Mutational analysis of a minibinder designed against RimI

The target is the ribosomal protein S18 acetylase RimI from Flavobacteriaceae.

Target sequence: MVVFRAATPSDSEGIASLHVTSWQQNYRGAFSDMFLDAEALIERRLVWQARLNDNEPEQFISVAENEGAIVGFVYAYLNHSPEYGTLLDNPHVSSDMKGAGIGKNLMALVAKEADERYPHSGLYLWVLEQNEMAQNFYAHLNGKKIETVSGNDIGDRTILKSRYFWSDMKALLTKVK

Starting binder sequence: SELDELLKEISLEIIDYYLERKDQGAAMRTFIAVLSKIKDEDVARRYTITFIREFDRSGFPRI

Folding the sequences together gives this model.
């Protein structure tokens, strides 16, 4: 049975491992092979250890757990943008647990928290243009693609990222229930 | 140590430059490289906390 709960510091390794596996499986070409295969795990361990041991009140982190293993997670920075509201990092779900609605549930947890604490703010995220699965998921939730920007990010590559935006949190909550 | 504190301060300035230009990869690579050279554990911890807060605040999520 999948359990959804707040992340704790003891989750840092499980989250970091899932995050890197997801990147290695889905973001070849956007990240260099050197980064993905030699550096990403060290980098994600540092990030998640810091996040999970930080008492930042605007940080919201939840996990999906199945039989003691982390099978999904989500990170948000609540009310980050005056214009666009809460910043959501893309939820990541273990590949063998996809299709069970875990990503939708994780997004619902963020949307609920954002609506309760900042009822007049929206929610937004950035997604790589090459990530068609994620874009389809967000479009199904009526996210609006507002803009696409280029970045000189990892691997000295110009990559395209699109902002998806939900201005009406009540409407989003209806879609993710 | 005083050397470790100086290393931290200089690298955070370089990191701020990269984050302002949306180069999160360069910022993270700088952080990791400098962290490996800091021997004072308290300095390393404060450096890590500061970096991750600024990295997350940049608003460009790692995907």
């Amino acid at each position: 049975m999948v359990v959804f709960r707040a992340a704790t510091p003891s989750d840092s390794e499980g989250i970091a491992s899932l995050h890197v596996t997801s990147w290695q499986q889905n973001y070849r070409g956007a990240f260099s092979d050197m980064f993905l295969d030699a550096e990403a795990l060290i980098e994600r361990r540092l990030v998640w250890q810091a996040r999970l041991n930080d008492n930042e009140p605007e940080q919201f982190i939840s996990v999906a757990e199945n039989e003691g293993a982390i099978v999904g997670f989500v990170y948000a920075y609540l009310n980050h943008s005056p214009e666009y509201g809460t910043l959501l990092d893309n939820p990541h779900v273990s590949s063998d647990m996809k299709g069970a609605g875990i990503g939708k549930n994780l997004m619902a947890l963020v949307a609920k928290e954002a609506d309760e604490r900042y009822p007049h703010s929206g929610l937004y995220l950035w997604v790589l243009e090459q990530n068609e699965m994620a874009q389809n998921f967000y479009a199904h939730l009526n996210g609006k693609k507002i803009e696409t920007v280029s970045g000189n990010d990892i691997g000295d590559r110009t990559i395209l990222k699109s902002r998806y935006f939900w201005s009406d949190m009540k409407a989003l909550l209806t879609k993710v229930k | 140590s005083e050397l470790d504190e100086l290393l931290k301060e200089i690298s955070l300035e370089i990191i701020d430059y990269y984050l302002e230009r949306k180069d999160q990869g360069a910022a993270m690579r700088t952080f990791i490289a400098v962290l490996s050279k800091i021997k004072d554990e308290d300095v390393a911890r404060r450096y890590t906390i500061t970096f991750i807060r600024e990295f997350d605040r940049s608003g460009f999520p790692r995907i």

All structures and effects on binding described here are computed, and none is measured.

The first variant, I32H/P61Y, mutates the binder's second helix and its C-terminal tail. The starting design has no reliable placement on the target, so neither original residue has assignable contacts. The variant scores below the start, which remains the baseline. Its own placement is also uncertain, leaving no structural explanation.

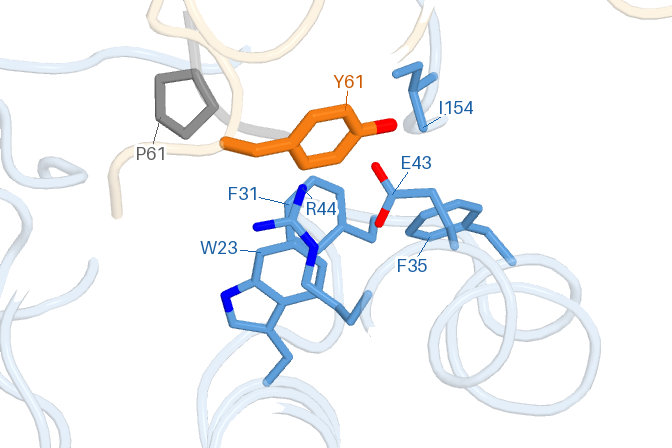
P61Y near target F31, E43 and I154, with the old binder superposed on the new pose, the old side chain in gray, the new one in orange and target residues in blue. Only one of the repeated predictions is pictured each time, with dashes for its possible hydrogen bonds; only those that persist from model to model count as bonds in the text.

F55W enlarges an aromatic side chain in the binder's third helix, again with no known target partner. It is disfavored by the calculation. No dependable binding mode emerges, so the effect of the indole cannot be traced to a contact.

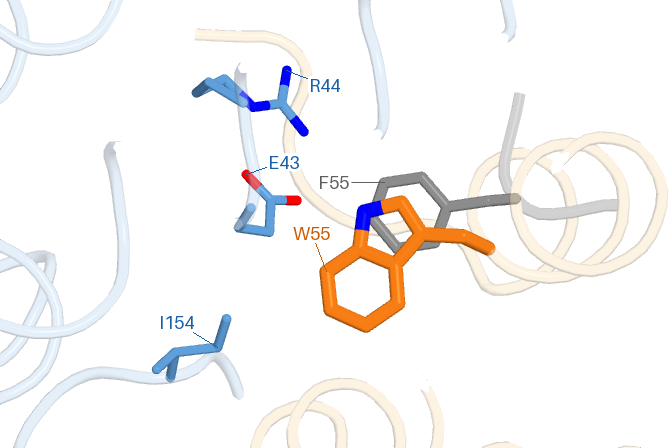
F55W with target E43, R44 and I154.

D56F/R62E removes a negative charge from the third helix and reverses a positive one in the tail, at positions whose contacts are undefined. Predicted affinity is lower than for the start. The complex remains unresolved, and the two effects cannot be separated.

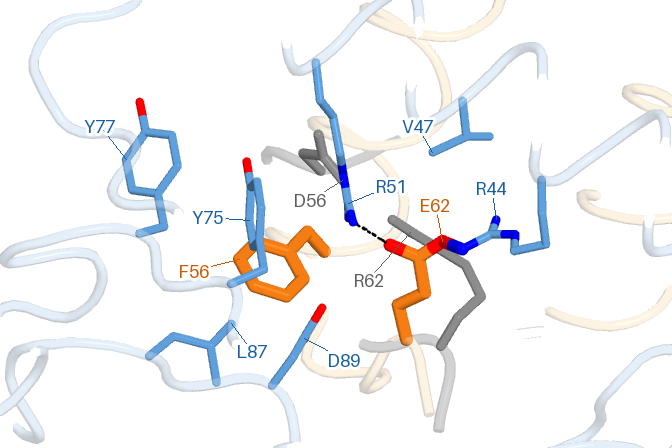
R62E and D56F with target R51, Y75, Y77 and D89 among their neighbors.

I32R/L35M/P61K replaces two branched aliphatic residues of the second helix and the tail proline, none with established contacts, and adds two positive charges. The variant scores below the starting design. It too lacks a well-defined position on the target, so the cause is unknown.

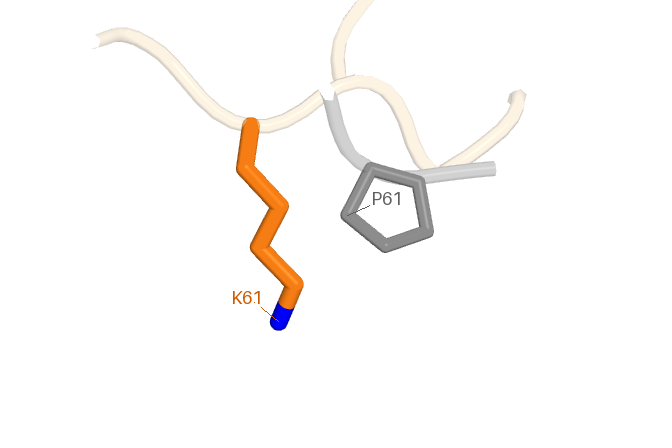
P61K with the old binder superposed on the new pose and no target residue near enough to draw.

K22G/G59P/I63V changes a loop residue ahead of the second helix and two tail residues, all without assigned partners in the start. Predicted affinity rises sharply, and this variant becomes the baseline. The binder now adopts a defined pose. Its terminal V63 lies against target Y27, F31, W126, V127, L128 and K161, and its backbone hydrogen-bonds to target Y27 and N90. Binder P59 only grazes target H80, and binder G22 makes no persistent contact. A compact valine plausibly suits this largely aromatic and aliphatic pocket, while proline may stiffen the tail, but no single mutation can be credited.

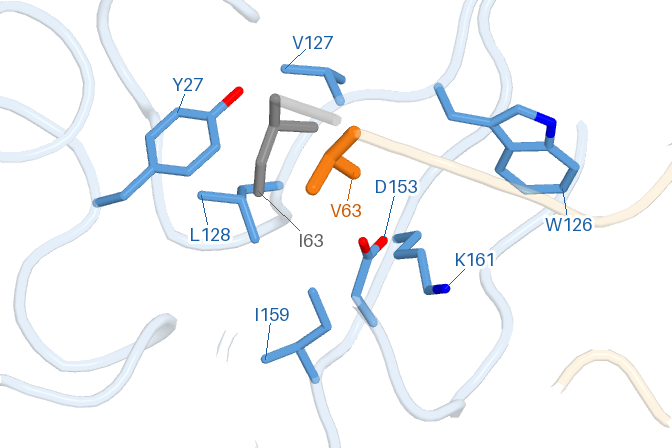
I63V with target Y27, W126, V127, L128 and K161 among the surrounding residues.

I49Y/P61I alters binder I49, a third-helix residue in marginal contact with target D54, and binder P61, which rests against target W126, V149 and K161. The pair is strongly disfavored by the calculation, and the binder can no longer be placed reliably. Proline restricts the backbone and often stacks well against tryptophan, so its loss may unsettle the tail, although the bulky tyrosine could also contribute.

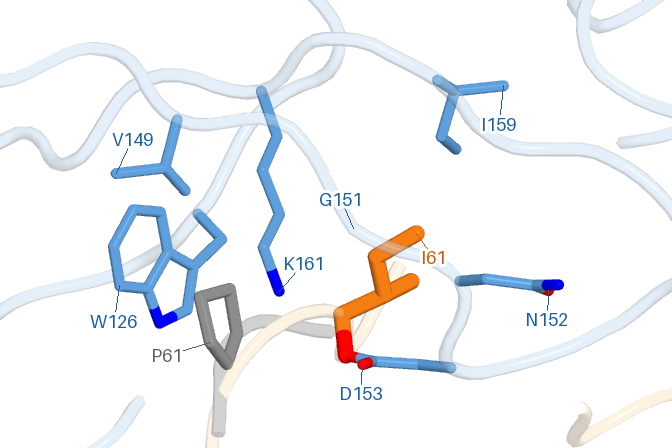
P61I with target W126, V149, I159 and K161 among its neighbors.

In A26E/T48I/V63L, the second-helix alanine has no stable partner, the third-helix threonine brushes target L46 and A50, and the valine occupies the terminal pocket. The variant scores far below the baseline. Binder L63 reaches target D153 and I159 but loses target W126, V127 and the backbone hydrogen bonds. Binder I48 remains peripheral, while binder E26 skims target N152 and binder D23 gains a hydrogen bond to it. The longer leucine may keep the terminus from seating properly.

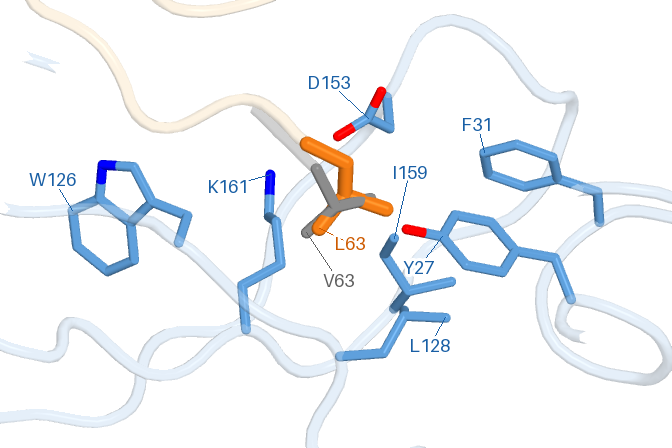
V63L among target residues including Y27, F31, W126, D153 and I159.

I49R/P61W puts arginine at the binder position bordering target D54, and tryptophan in place of the proline lying on target W126, V149 and K161. The combination is expected to reduce affinity greatly. No trustworthy pose remains, so there is no evidence for a new salt bridge or aromatic stack. As with I49Y/P61I, loss of the proline is a plausible cause, but it is confounded with the change at position 49.

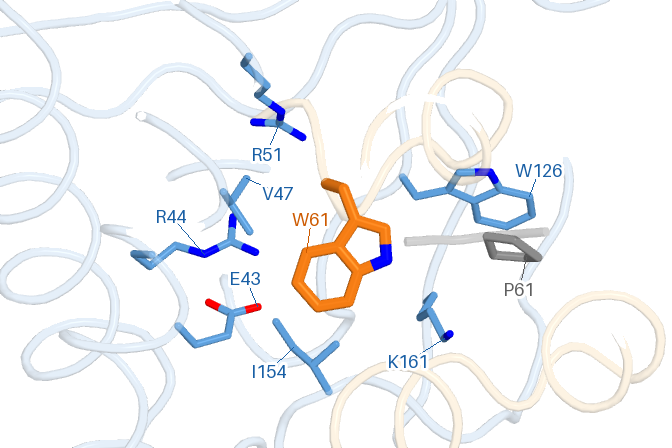
P61W with the variant superposed on the earlier design's pose, near target R51, W126, I154 and K161.

M28F/R57K/V63L changes the pocket valine and two helical residues. Binder M28 contacts target E43 and I154, and binder R57 lies along target Y77 while its backbone hydrogen-bonds to target H80. Predicted affinity falls steeply. Binder F28 and K57 retain those contacts, whereas L63 again trades target W126, V127 and its hydrogen bonds for target D153 and I159. This repetition points to leucine as the likely liability, without isolating it.

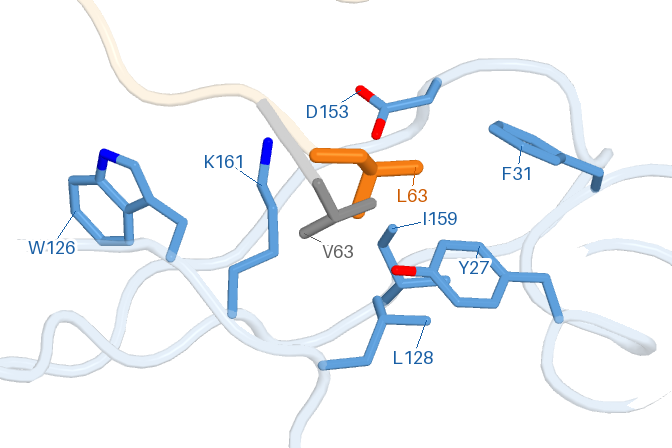
V63L with target Y27, F31, W126, L128, D153, I159 and K161.

T48M/I49R/R62N replaces two binder residues that lightly touch target L46, A50 and D54, together with binder R62, which forms a salt bridge to target D89 but sits near the like-charged target R51. Predicted affinity is much lower, and the binding mode becomes uncertain. Any relief of repulsion may be outweighed by loss of the salt bridge, though the helix mutations may share responsibility.

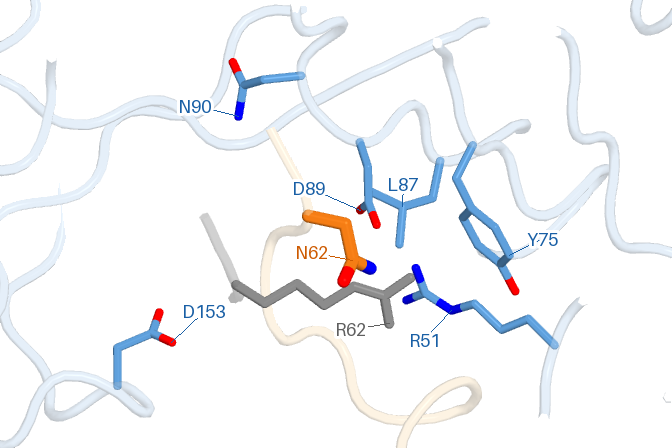
R62N with the variant superposed on the earlier design's pose, near target R51, L87, D89 and N90.

R29H/R62K changes two salt-bridging binder arginines: R29 in the second helix pairs with target D156, and R62 with target D89. The variant scores far below the baseline and has no dependable pose. Histidine is mostly uncharged at neutral pH, and lysine keeps the charge without arginine's reach or forked hydrogen-bonding group, so either mutation could weaken an ion pair.

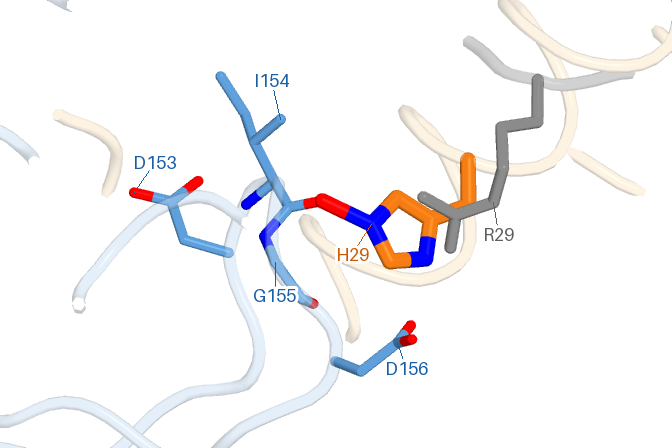
R29H with target D153, I154, G155 and D156.

K8F/K37L exchanges lysines in the first and second helices for hydrophobic residues. Neither lysine contacts the target consistently. The pair is favored by the calculation and is carried into the baseline. Binder F8 and L37 make no lasting target contact either, so the interface does not explain the gain. An indirect effect on the binder's fold is possible.

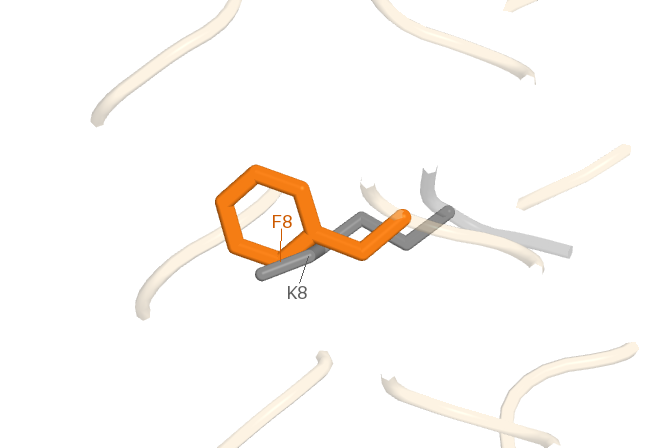
K8F, with no target residue close enough to be shown.

R62G/V63L removes the side chain that pairs with target D89 and lengthens the pocket valine, whose backbone in this baseline hydrogen-bonds to target Y27, N90 and D153. Predicted affinity falls by a wide margin, and the defined pose is lost. A flexible glycine next to a poorly fitting leucine may release both anchors at the end of the tail.

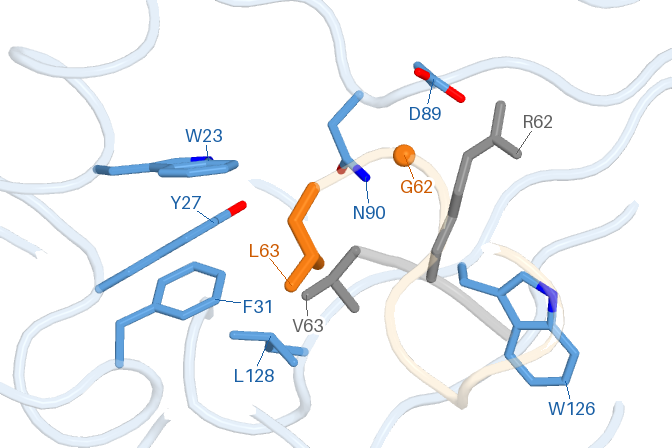
V63L and R62G near target Y27, F31, D89, N90 and W126.

T48H changes only the third-helix threonine that lightly contacts target L46 and A50. It is expected to enhance affinity and joins the baseline. Binder H48 now packs against both residues and hydrogen-bonds to the backbone of target L46, while binder I32 also gains contact with that leucine. The imidazole probably spans a gap that threonine cannot, providing both a flat packing surface and a polar nitrogen.

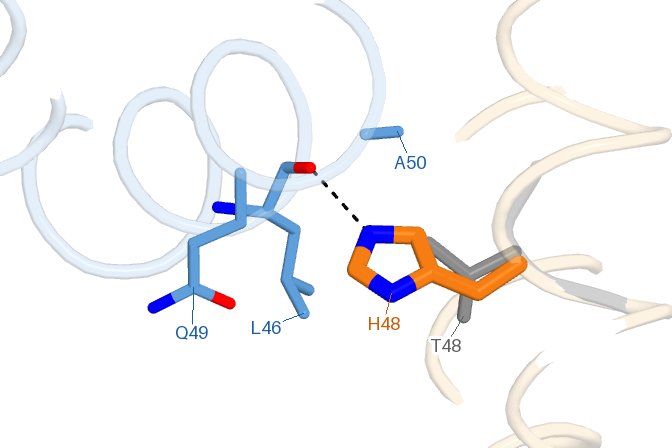
T48H with target L46, Q49 and A50.

H48N/P59G replaces this histidine, seated on target L46 and A50, and the tail proline that grazes target H80. The variant scores below the baseline. Binder N48 keeps the hydrogen bond and packing with target L46 but loses target A50. Binder G59 still grazes target H80, although the backbone hydrogen bond from binder D56 to that residue disappears. New contacts from binder Q24 to target N152 and D153, and from binder I49 to target N53, apparently do not compensate. Reduced packing, a looser tail or both may account for the result.

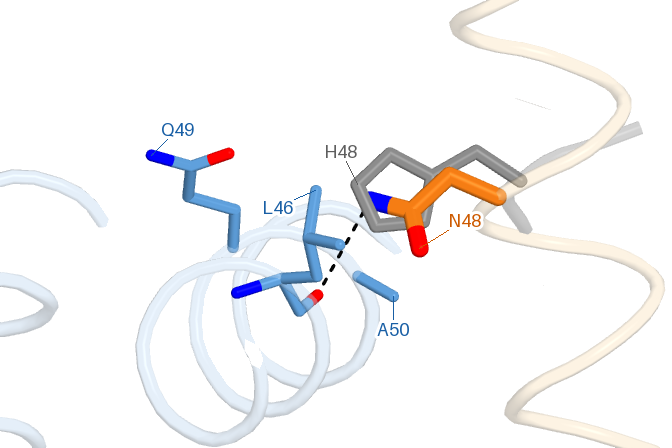
H48N with target L46, Q49 and A50.

P61V/V63L changes the pocket valine and the proline that contacts target W126, V149 and K161, with a backbone hydrogen bond to the lysine. It is strongly disfavored by the calculation. Binder V61 loses target V149 and that hydrogen bond, and binder L63 loses its backbone hydrogen bonds along with target W126 and V127. Binder R62 gains contact with target L87. Since both replacements are hydrophobic, the tail appears to depend on precise shape and backbone geometry beyond nonpolar character.

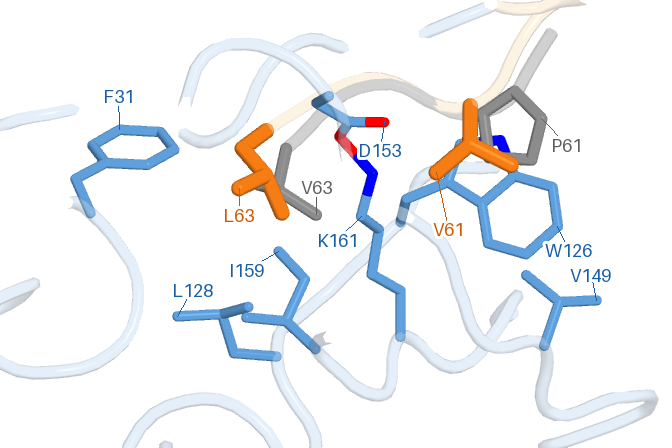
V63L and P61V near target F31, W126, L128, V149 and K161.

The best design overall is K8F/K22G/K37L/T48H/G59P/I63V. Its predicted affinity is far higher than that of the start, and its interface is modelled with confidence.

Final binder sequence: SELDELLFEISLEIIDYYLERGDQGAAMRTFIAVLSLIKDEDVARRYHITFIREFDRSPFPRV

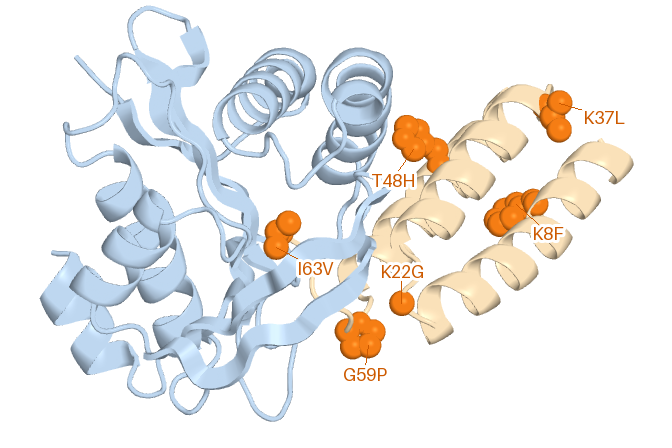
The whole final complex, with the target in pale blue, the binder in pale orange and side chains that differ from the start as orange spheres.

The predictions favor a binder with a closely fitted C-terminal tail. Binder position 63 is best served by a compact valine in the pocket around target Y27, F31 and W126 to L128, with its backbone bonded to target Y27, N90 and D153. Proline is preferred at binder position 61, against target W126, V149 and K161, and arginine at 62, opposite target D89. Proline at 59 may help hold this arrangement. All of these tail preferences are inferred from combined mutations.

Along the target helix, the clearest preference is for histidine at binder position 48, combining packing on target L46 and A50 with a hydrogen bond to the target backbone. In the model, hydrophobic binder residues M28, F31, I32, L35 and I52 cover target E43, L46, V47, A50 and I154. Binder R53, D56 and R57 supply complementary charges to target D54, R51 and E56, respectively, and the binder backbone from 56 to 58 bonds to target H80, although these roles are not tested individually. The calculations argue against leucine at binder position 63, replacement of binder P61 or R62, and, less clearly, tyrosine or arginine at binder position 49, since every variant carrying one of these changes scores below its baseline.